# Editing a minibinder against a DUF3298 domain-containing protein

The starting design is a 94-residue minibinder against a DUF3298 domain-containing protein from Mycobacteriaceae. Every structure and binding outcome here is computed, and none is measured.

Target: MIALTAGLGLPAGAGAAPKNYCTELKGIETSGVCKIALTDPGYTVDISFPTAYPDLKSVADYISKTRDDFLNIARGSAARTSPYALSITATKYGSAIPPRGTTGMVLTTYQNVGAAHPQISYKSFNWDQTYRKPITWETLWQPTADPLPVVFRTVQNDVNAQAGQPVPISPEAGLDPANYQNFAVTNDGVIFFFSRGTLLPEAAGAMQVLVPRSLIDPMLA

Starting design: GLIRFTLRAENPRDGEVEVVVDRSGYGEFFININNRDGSTAMFVVRILGFDEDDPADLERLIRALRRLLAQTDDPDARDQLREVIAEARRRQRR

Predicted structure:
Amino acid sequence: MIALTAGLGLPAGAGAAPKNYCTELKGIETSGVCKIALTDPGYTVDISFPTAYPDLKSVADYISKTRDDFLNIARGSAARTSPYALSITATKYGSAIPPRGTTGMVLTTYQNVGAAHPQISYKSFNWDQTYRKPITWETLWQPTADPLPVVFRTVQNDVNAQAGQPVPISPEAGLDPANYQNFAVTNDGVIFFFSRGTLLPEAAGAMQVLVPRSLIDPMLA
Amino acid sequence: GLIRFTLRAENPRDGEVEVVVDRSGYGEFFININNRDGSTAMFVVRILGFDEDDPADLERLIRALRRLLAQTDDPDARDQLREVIAEARRRQRR
Repeated sequence: MIALTAGLGLPAGAGAAPKNYCTELKGIETSGVCKIALTDPGYTVDISFPTAYPDLKSVADYISKTRDDFLNIARGSAARTSPYALSITATKYGSAIPPRGTTGMVLTTYQNVGAAHPQISYKSFNWDQTYRKPITWETLWQPTADPLPVVFRTVQNDVNAQAGQPVPISPEAGLDPANYQNFAVTNDGVIFFFSRGTLLPEAAGAMQVLVPRSLIDPMLA
Repeated sequence: GLIRFTLRAENPRDGEVEVVVDRSGYGEFFININNRDGSTAMFVVRILGFDEDDPADLERLIRALRRLLAQTDDPDARDQLREVIAEARRRQRR
């Protein structure tokens, strides 16, 4: 039975000291926030994330990978005029509107390894409180829904408004679900997060776009 | 290049808020919030052609921040965004 999940995943041998993802990441947890800070003449790492999340392992794994990738670059011998920097922060989201209660967070990563512009990226985690599962693009929508035409139109309009000028998105990119994998479910709708250089041209930067429930609520699962 | 200016936030955590302006013409802002308890937050907003000495450009920043605030549910993040907005208002009037 797949019920061997979190409730059965803690063998008796772990009873004295339950697994702590903040400690494993070499962080210090205070008031439900894990902070990881590394300071070196050549680089800094500043990471902060909440620990009260149902699938914290997935969050910790992402943070570990992101930090290790950064450190592999930062500990190299490349000449630099200023320290390289990694910053990861989290913003919490949730929805209580029936039929689906959700909780989630979006990690925002700032990474500067000497390029002309820093890297800005988003990674979202969304949890279905009813089914106790991650929410994916596929499970965000009713099976018969076709949300992309509405989502793409809304995103194109809002991106233009935020930029104050046209920033064209090709239909191939705008109708590709791969470009909408980072999102947050809220009472007001679904916020989509676009890392620098993904859906939008790199010069447009990173953006977030709310698609309001008035446009998509009948299609949401 | 990035050009940095710091907004001092007054909130229960008594932290310092940092707004980073990219003067390359792309107008990206990296709003870094460093609270006294060690927690941090970063928000990204985009304003083309920003001049930090122009009250009209500060008004555009405030509008972008209010839009972000409307999309932010976390009470701590909302408090911090309100402090950034308040400080931008103070600079606009100088």

The binder's fourth strand lies along the target's strands, with backbone hydrogen bonds from Gly38 and Met42 to target Lys35 and Thr89, respectively. Binder Met42 rests against target Thr108 and Tyr110, and binder Phe30 against target Ile120. Salt bridges join binder Glu28 to target Arg196 and binder Arg67 to target Asp158.

Each variant is built on the baseline, the best design so far, and its edits carry forward only if it becomes the new baseline.

## 1. F43S/D74S

Were the binder to take on F43S/D74S, the predicted result would be a large loss of binding. In the baseline, binder Phe43 and Asp74 only graze target Thr91 and Lys92, respectively. The variant cannot be placed reliably, which such faint contacts do not explain.

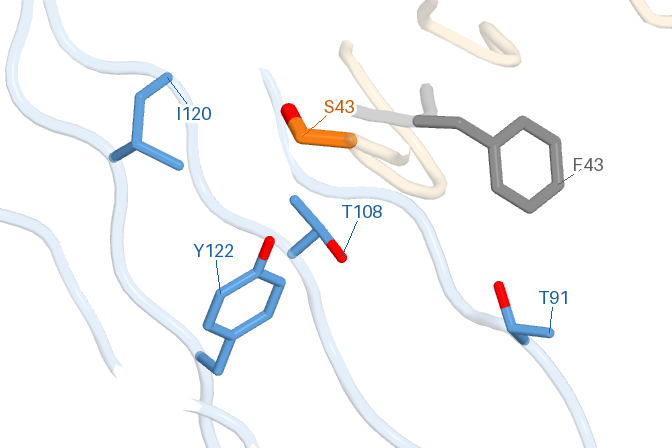
F43S near target Thr91, Thr108, Ile120 and Tyr122, with the variant overlaid on the earlier pose (old side chain gray, new orange, target blue). The close-ups each come from a single predicted structure, whose polar contacts are dashed; some don't hold up in repeat predictions, and the text doesn't count them.

## 2. D73Q

Where D73Q is made, predicted affinity climbs. Asp73, in a binder loop, merely brushes target Lys92, Tyr93 and Gly94. Glutamine settles against target Tyr93 and Thr186 and hydrogen-bonds to the Gly94 backbone, probably helped by its longer reach and an amide that can donate hydrogen bonds. This variant becomes the baseline.

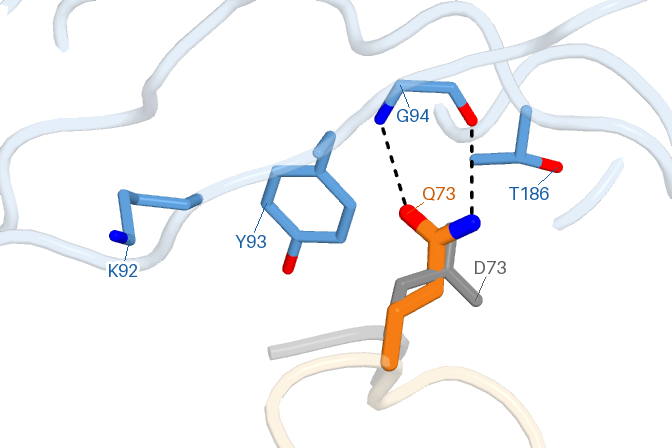
D73Q beside target Lys92, Tyr93, Gly94 and Thr186.

## 3. S24K/M42W

For the S24K/M42W variant, modelled affinity declines sharply. On the binder's second strand, Lys24 gives up serine's hydrogen bond to target His117. Binder Trp42 keeps target Thr89 and Tyr110 but trades Thr108 for Ser87, and binder Tyr26 leaves target Ala203. The bulky indole may fit poorly, though either edit could be responsible.

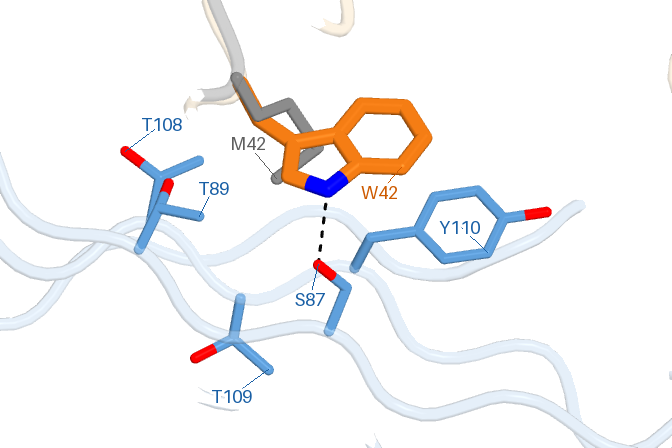
M42W among target Ser87, Thr89, Thr108 and Tyr110.

## 4. M42F/L68R

Were the binder to adopt M42F/L68R, binding would be expected to weaken greatly. Binder Met42 lies across target Thr89, Thr108 and Tyr110, while Leu68, on the binder's helix, hardly reaches target Gln208. The variant has no dependable pose, and the effects of the rigid ring and the new charge cannot be separated.

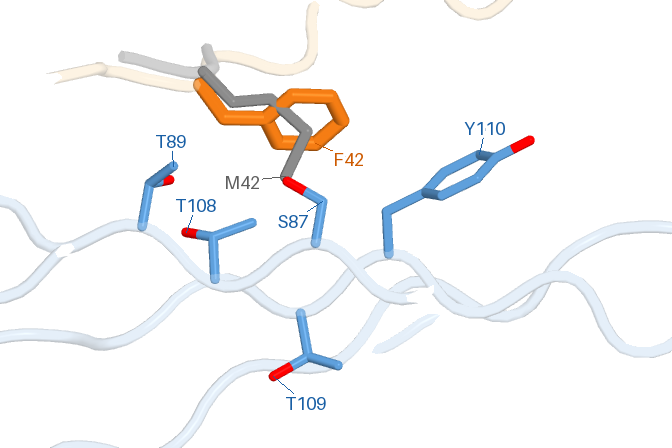
M42F with target Ser87, Thr89, Thr108 and Tyr110.

## 5. F43H

Where F43H is made, computed affinity is roughly preserved. Binder Phe43 has no consistent target contact, whereas histidine's polar ring touches and hydrogen-bonds to target Thr91. The new bond may only repay the cost of displacing water. The baseline keeps Phe43.

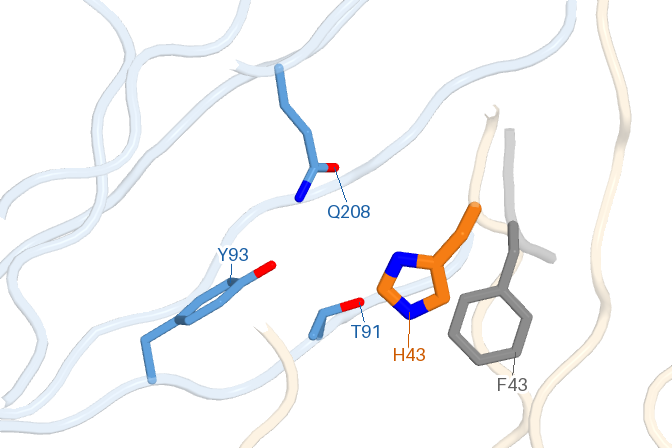
F43H near target Thr91, Tyr93 and Gln208.

## 6. Q71R

For the Q71R variant, predicted affinity falls steeply. Gln71, on the binder's helix, nestles against target Ile191 and Leu210 and hydrogen-bonds to target Gln208. With arginine, no reliable placement emerges. A longer, charged side chain probably suits this partly hydrophobic patch poorly.

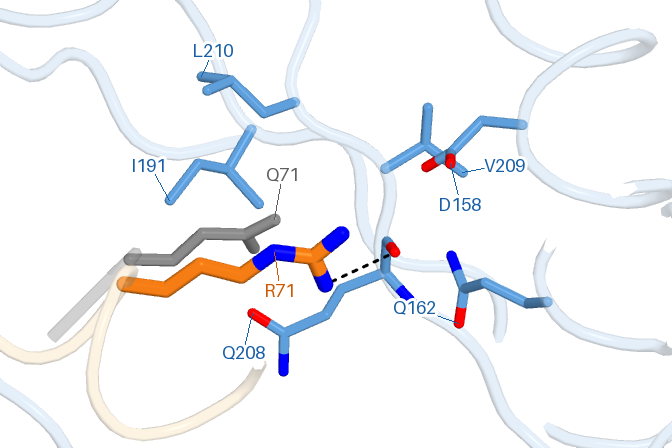
Q71R beside target Ile191, Gln208 and Leu210.

## 7. M42Q

Were the binder to take on M42Q, the modelled result would be much weaker binding. Of methionine's three target partners, glutamine keeps Thr89 and loses Thr108 and Tyr110. The two side chains are similar in length, so this single edit suggests that the site needs methionine's nonpolar tip.

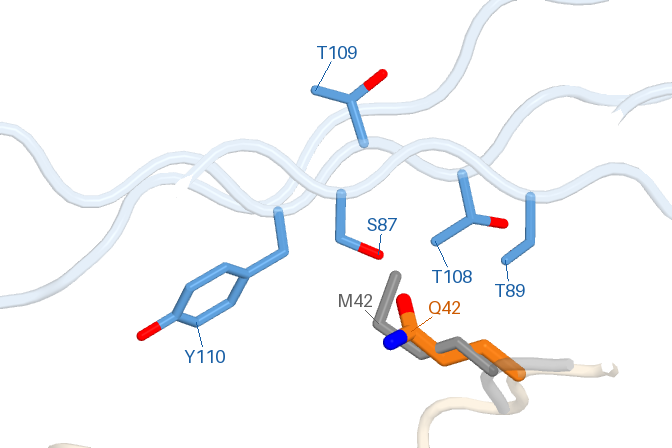
M42Q facing target Thr89, Thr108 and Tyr110.

## 8. M42N/R46I

Where M42N/R46I is made, predicted affinity drops. Binder Asn42 hydrogen-bonds to target Ser87 and Thr89 but loses Thr108 and Tyr110. At binder loop position 46, arginine's hydrogen bonds to the backbone of target Ala203 and Ala204 give way to isoleucine's packing against target Gly205 and Met207. The new contacts apparently fail to replace the old, though neither edit is isolated.

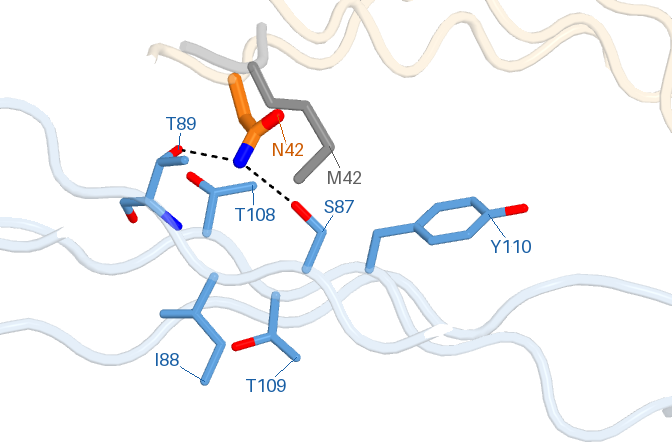
M42N among target Ser87, Thr89, Thr108 and Tyr110.

## 9. V44P

For the V44P variant, computed affinity improves. Val44, on the binder's fourth strand, touches only target Ile120, and proline adds target Thr108, Tyr122 and Ala206. Its compact ring seems to fit this largely nonpolar surface and may stiffen the backbone. Binder Tyr26 and Glu28 lose contact with target Glu202 and Gly205, respectively. V44P joins D73Q in the baseline.

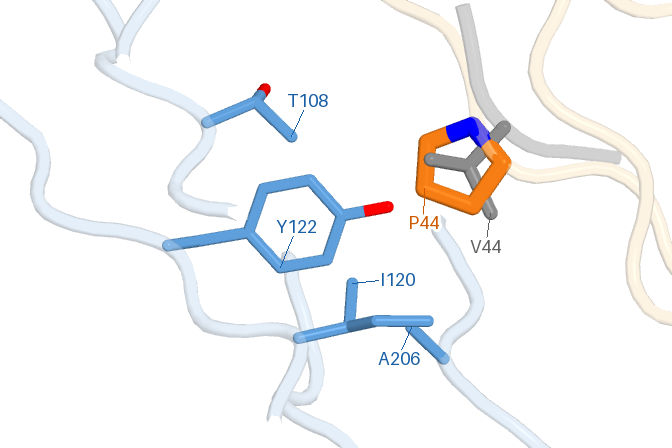
V44P with target Thr108, Ile120, Tyr122 and Ala206.

## 10. D37E/A70E

Were the binder to acquire D37E/A70E, a loss of binding would be predicted. Binder loop position 37 skims target Ser31 before and after, as helix position 70 does target Asp188. Elsewhere, hydrogen bonds vanish between binder Glu28 and target Ala206 and between binder Thr40 and target Ser48. Binder Glu70 might repel target Asp188, but the cause is uncertain.

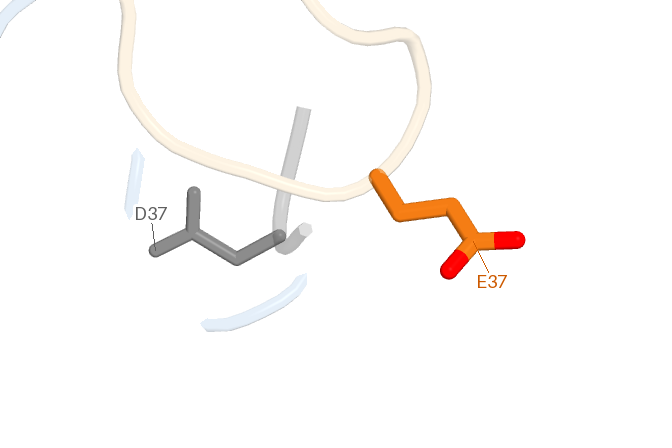
D37E with the old binder overlaid on the new pose and no target residue near enough to draw.

## 11. R46G

Where R46G is made, modelled affinity decreases. Binder Arg46 leans on target Ala203 and Ala204 and hydrogen-bonds to the Ala203 backbone. Glycine holds none of these contacts and may loosen the binder's loop. Binder Tyr26 gains contacts with target His117 and Glu202, apparently too little to compensate.

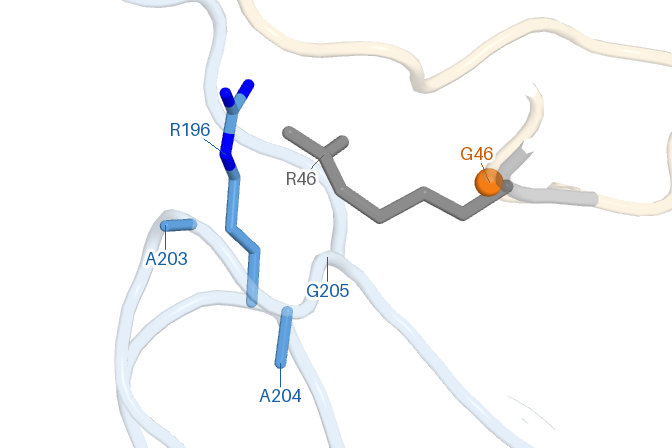
R46G near target Arg196, Ala203, Ala204 and Gly205.

## 12. M42V

For the M42V variant, expected affinity declines heavily. Binder Val42 keeps its packing and backbone hydrogen bond with target Thr89 but loses Thr108 and Tyr110. Binder Thr40, Pro44 and Gln73 also shed contacts. Nonpolar character alone seems insufficient, as short, branched valine cannot span this surface.

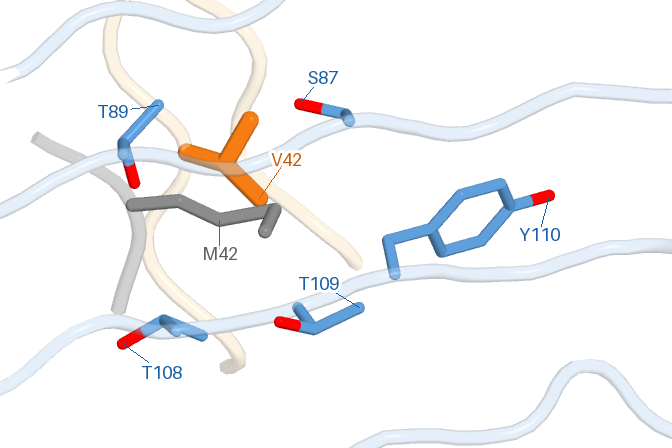
M42V facing target Thr89, Thr108 and Tyr110.

## 13. S39V/L68I

Were the binder to take on S39V/L68I, the computed result would be weaker binding. Binder strand position 39 shifts from target Val33 to Thr89, and Ile68 loses leucine's contact with target Gln208. Hydrogen bonds from binder Glu28, Gly38 and Thr40 to target Ala206, Lys35 and Ser48, respectively, also disappear. The fourth strand may sit differently, through either edit.

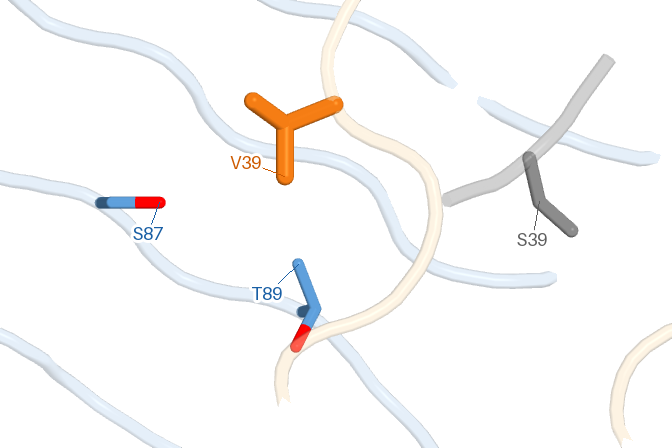
S39V near target Ser87 and Thr89, with the old binder overlaid on the new pose.

## 14. G25D/F43H

Where G25D/F43H is made, predicted affinity rises. Binder loop position 25 has no lasting target contact either way. Binder His43 keeps the contact that phenylalanine now makes with target Thr91 and adds a hydrogen bond. F43H alone is about neutral on the earlier baseline, so the gain could reflect Asp25, the pair, or histidine's new neighbour Pro44.

Binder Glu28 and Pro44 let go of target Ala206, and binder Thr40 of target Ser48, suggesting that those contacts are dispensable. Both edits enter the baseline.

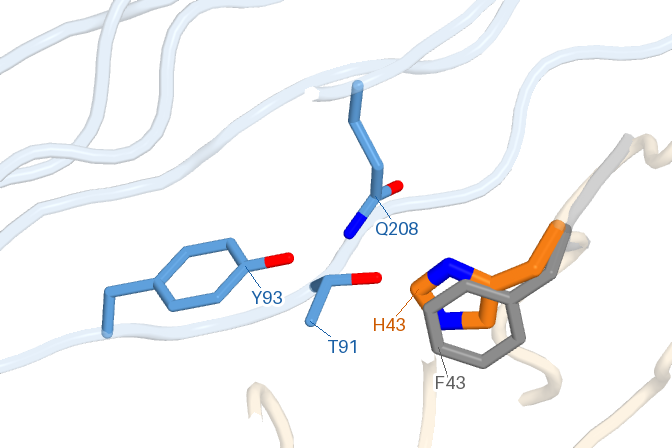
F43H beside target Thr91, Tyr93 and Gln208.

## 15. S24L/A41Q

For the S24L/A41Q variant, modelled affinity holds about steady. Binder Ser24 has no stable contact here, and leucine only grazes the target loop around His117. Binder Gln41 rests on target Thr91, as alanine does. Contacts gained by binder Tyr26, Pro44 and Arg46 may offset those lost by Asp37 and His43. Neither edit is kept.

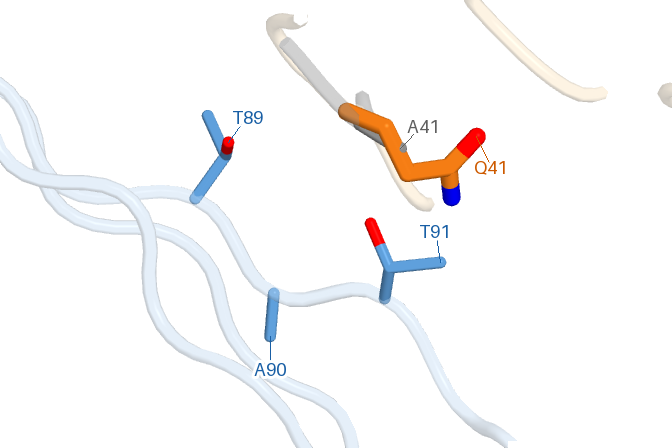
A41Q with target Thr89, Ala90 and Thr91.

## 16. E28Q

Were the binder to adopt E28Q, the predicted result would be a large loss of binding. On the binder's third strand, glutamine still touches target Ile120 but loses the salt bridge to target Arg196. Binder Pro44 also parts from target Tyr122. Since the side chain's shape hardly changes, the missing charge is the likely cause.

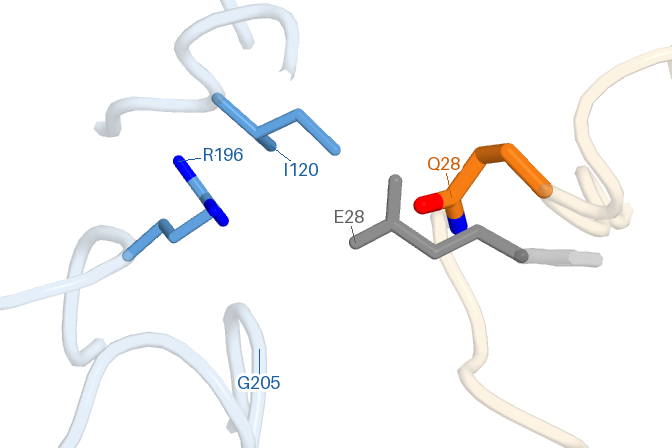
E28Q near target Ile120, Arg196 and Gly205.

## The final design and what the target wants

The best design is variant 14, which carries G25D/F43H/V44P/D73Q. It has a confidently modelled interface and is predicted to bind far better than the starting design.

Final design: GLIRFTLRAENPRDGEVEVVVDRSDYGEFFININNRDGSTAMHPVRILGFDEDDPADLERLIRALRRLLAQTQDPDARDQLREVIAEARRRQRR

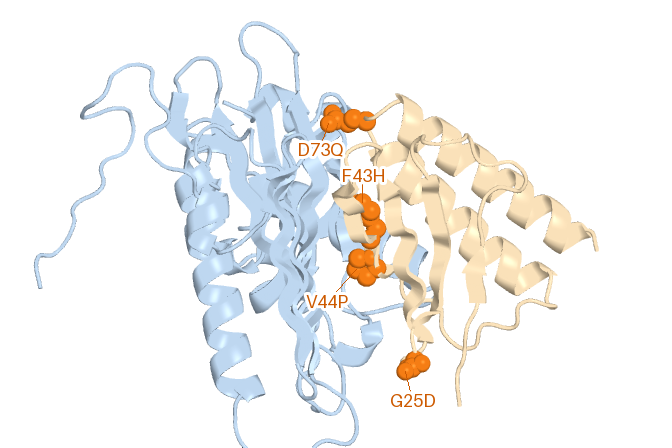
The final complex, with the target pale blue, the binder pale orange and the side chains of G25D/F43H/V44P/D73Q as orange spheres.

The predictions favor a binder strand that hydrogen-bonds along the target's strands and presents closely fitting nonpolar side chains. Long, flexible Met42 spans target Thr89, Thr108 and Tyr110, while compact Pro44 meets target Ile120 and Tyr122.

Around this core, they favor a negative charge at binder position 28 for target Arg196, arginine at 46 for the target Ala203 backbone, and neutral glutamines at 71 and 73 for target Gln208 and the Gly94 backbone. Binder His43 at target Thr91 is favored in the company of Asp25 and Pro44, though its own share is unresolved.

The predictions argue against a short or polar residue at binder position 42, neutralizing Glu28, removing the Arg46 side chain, and placing arginine at 71. Aromatic residues at 42 also fare poorly, although they appear only alongside other edits.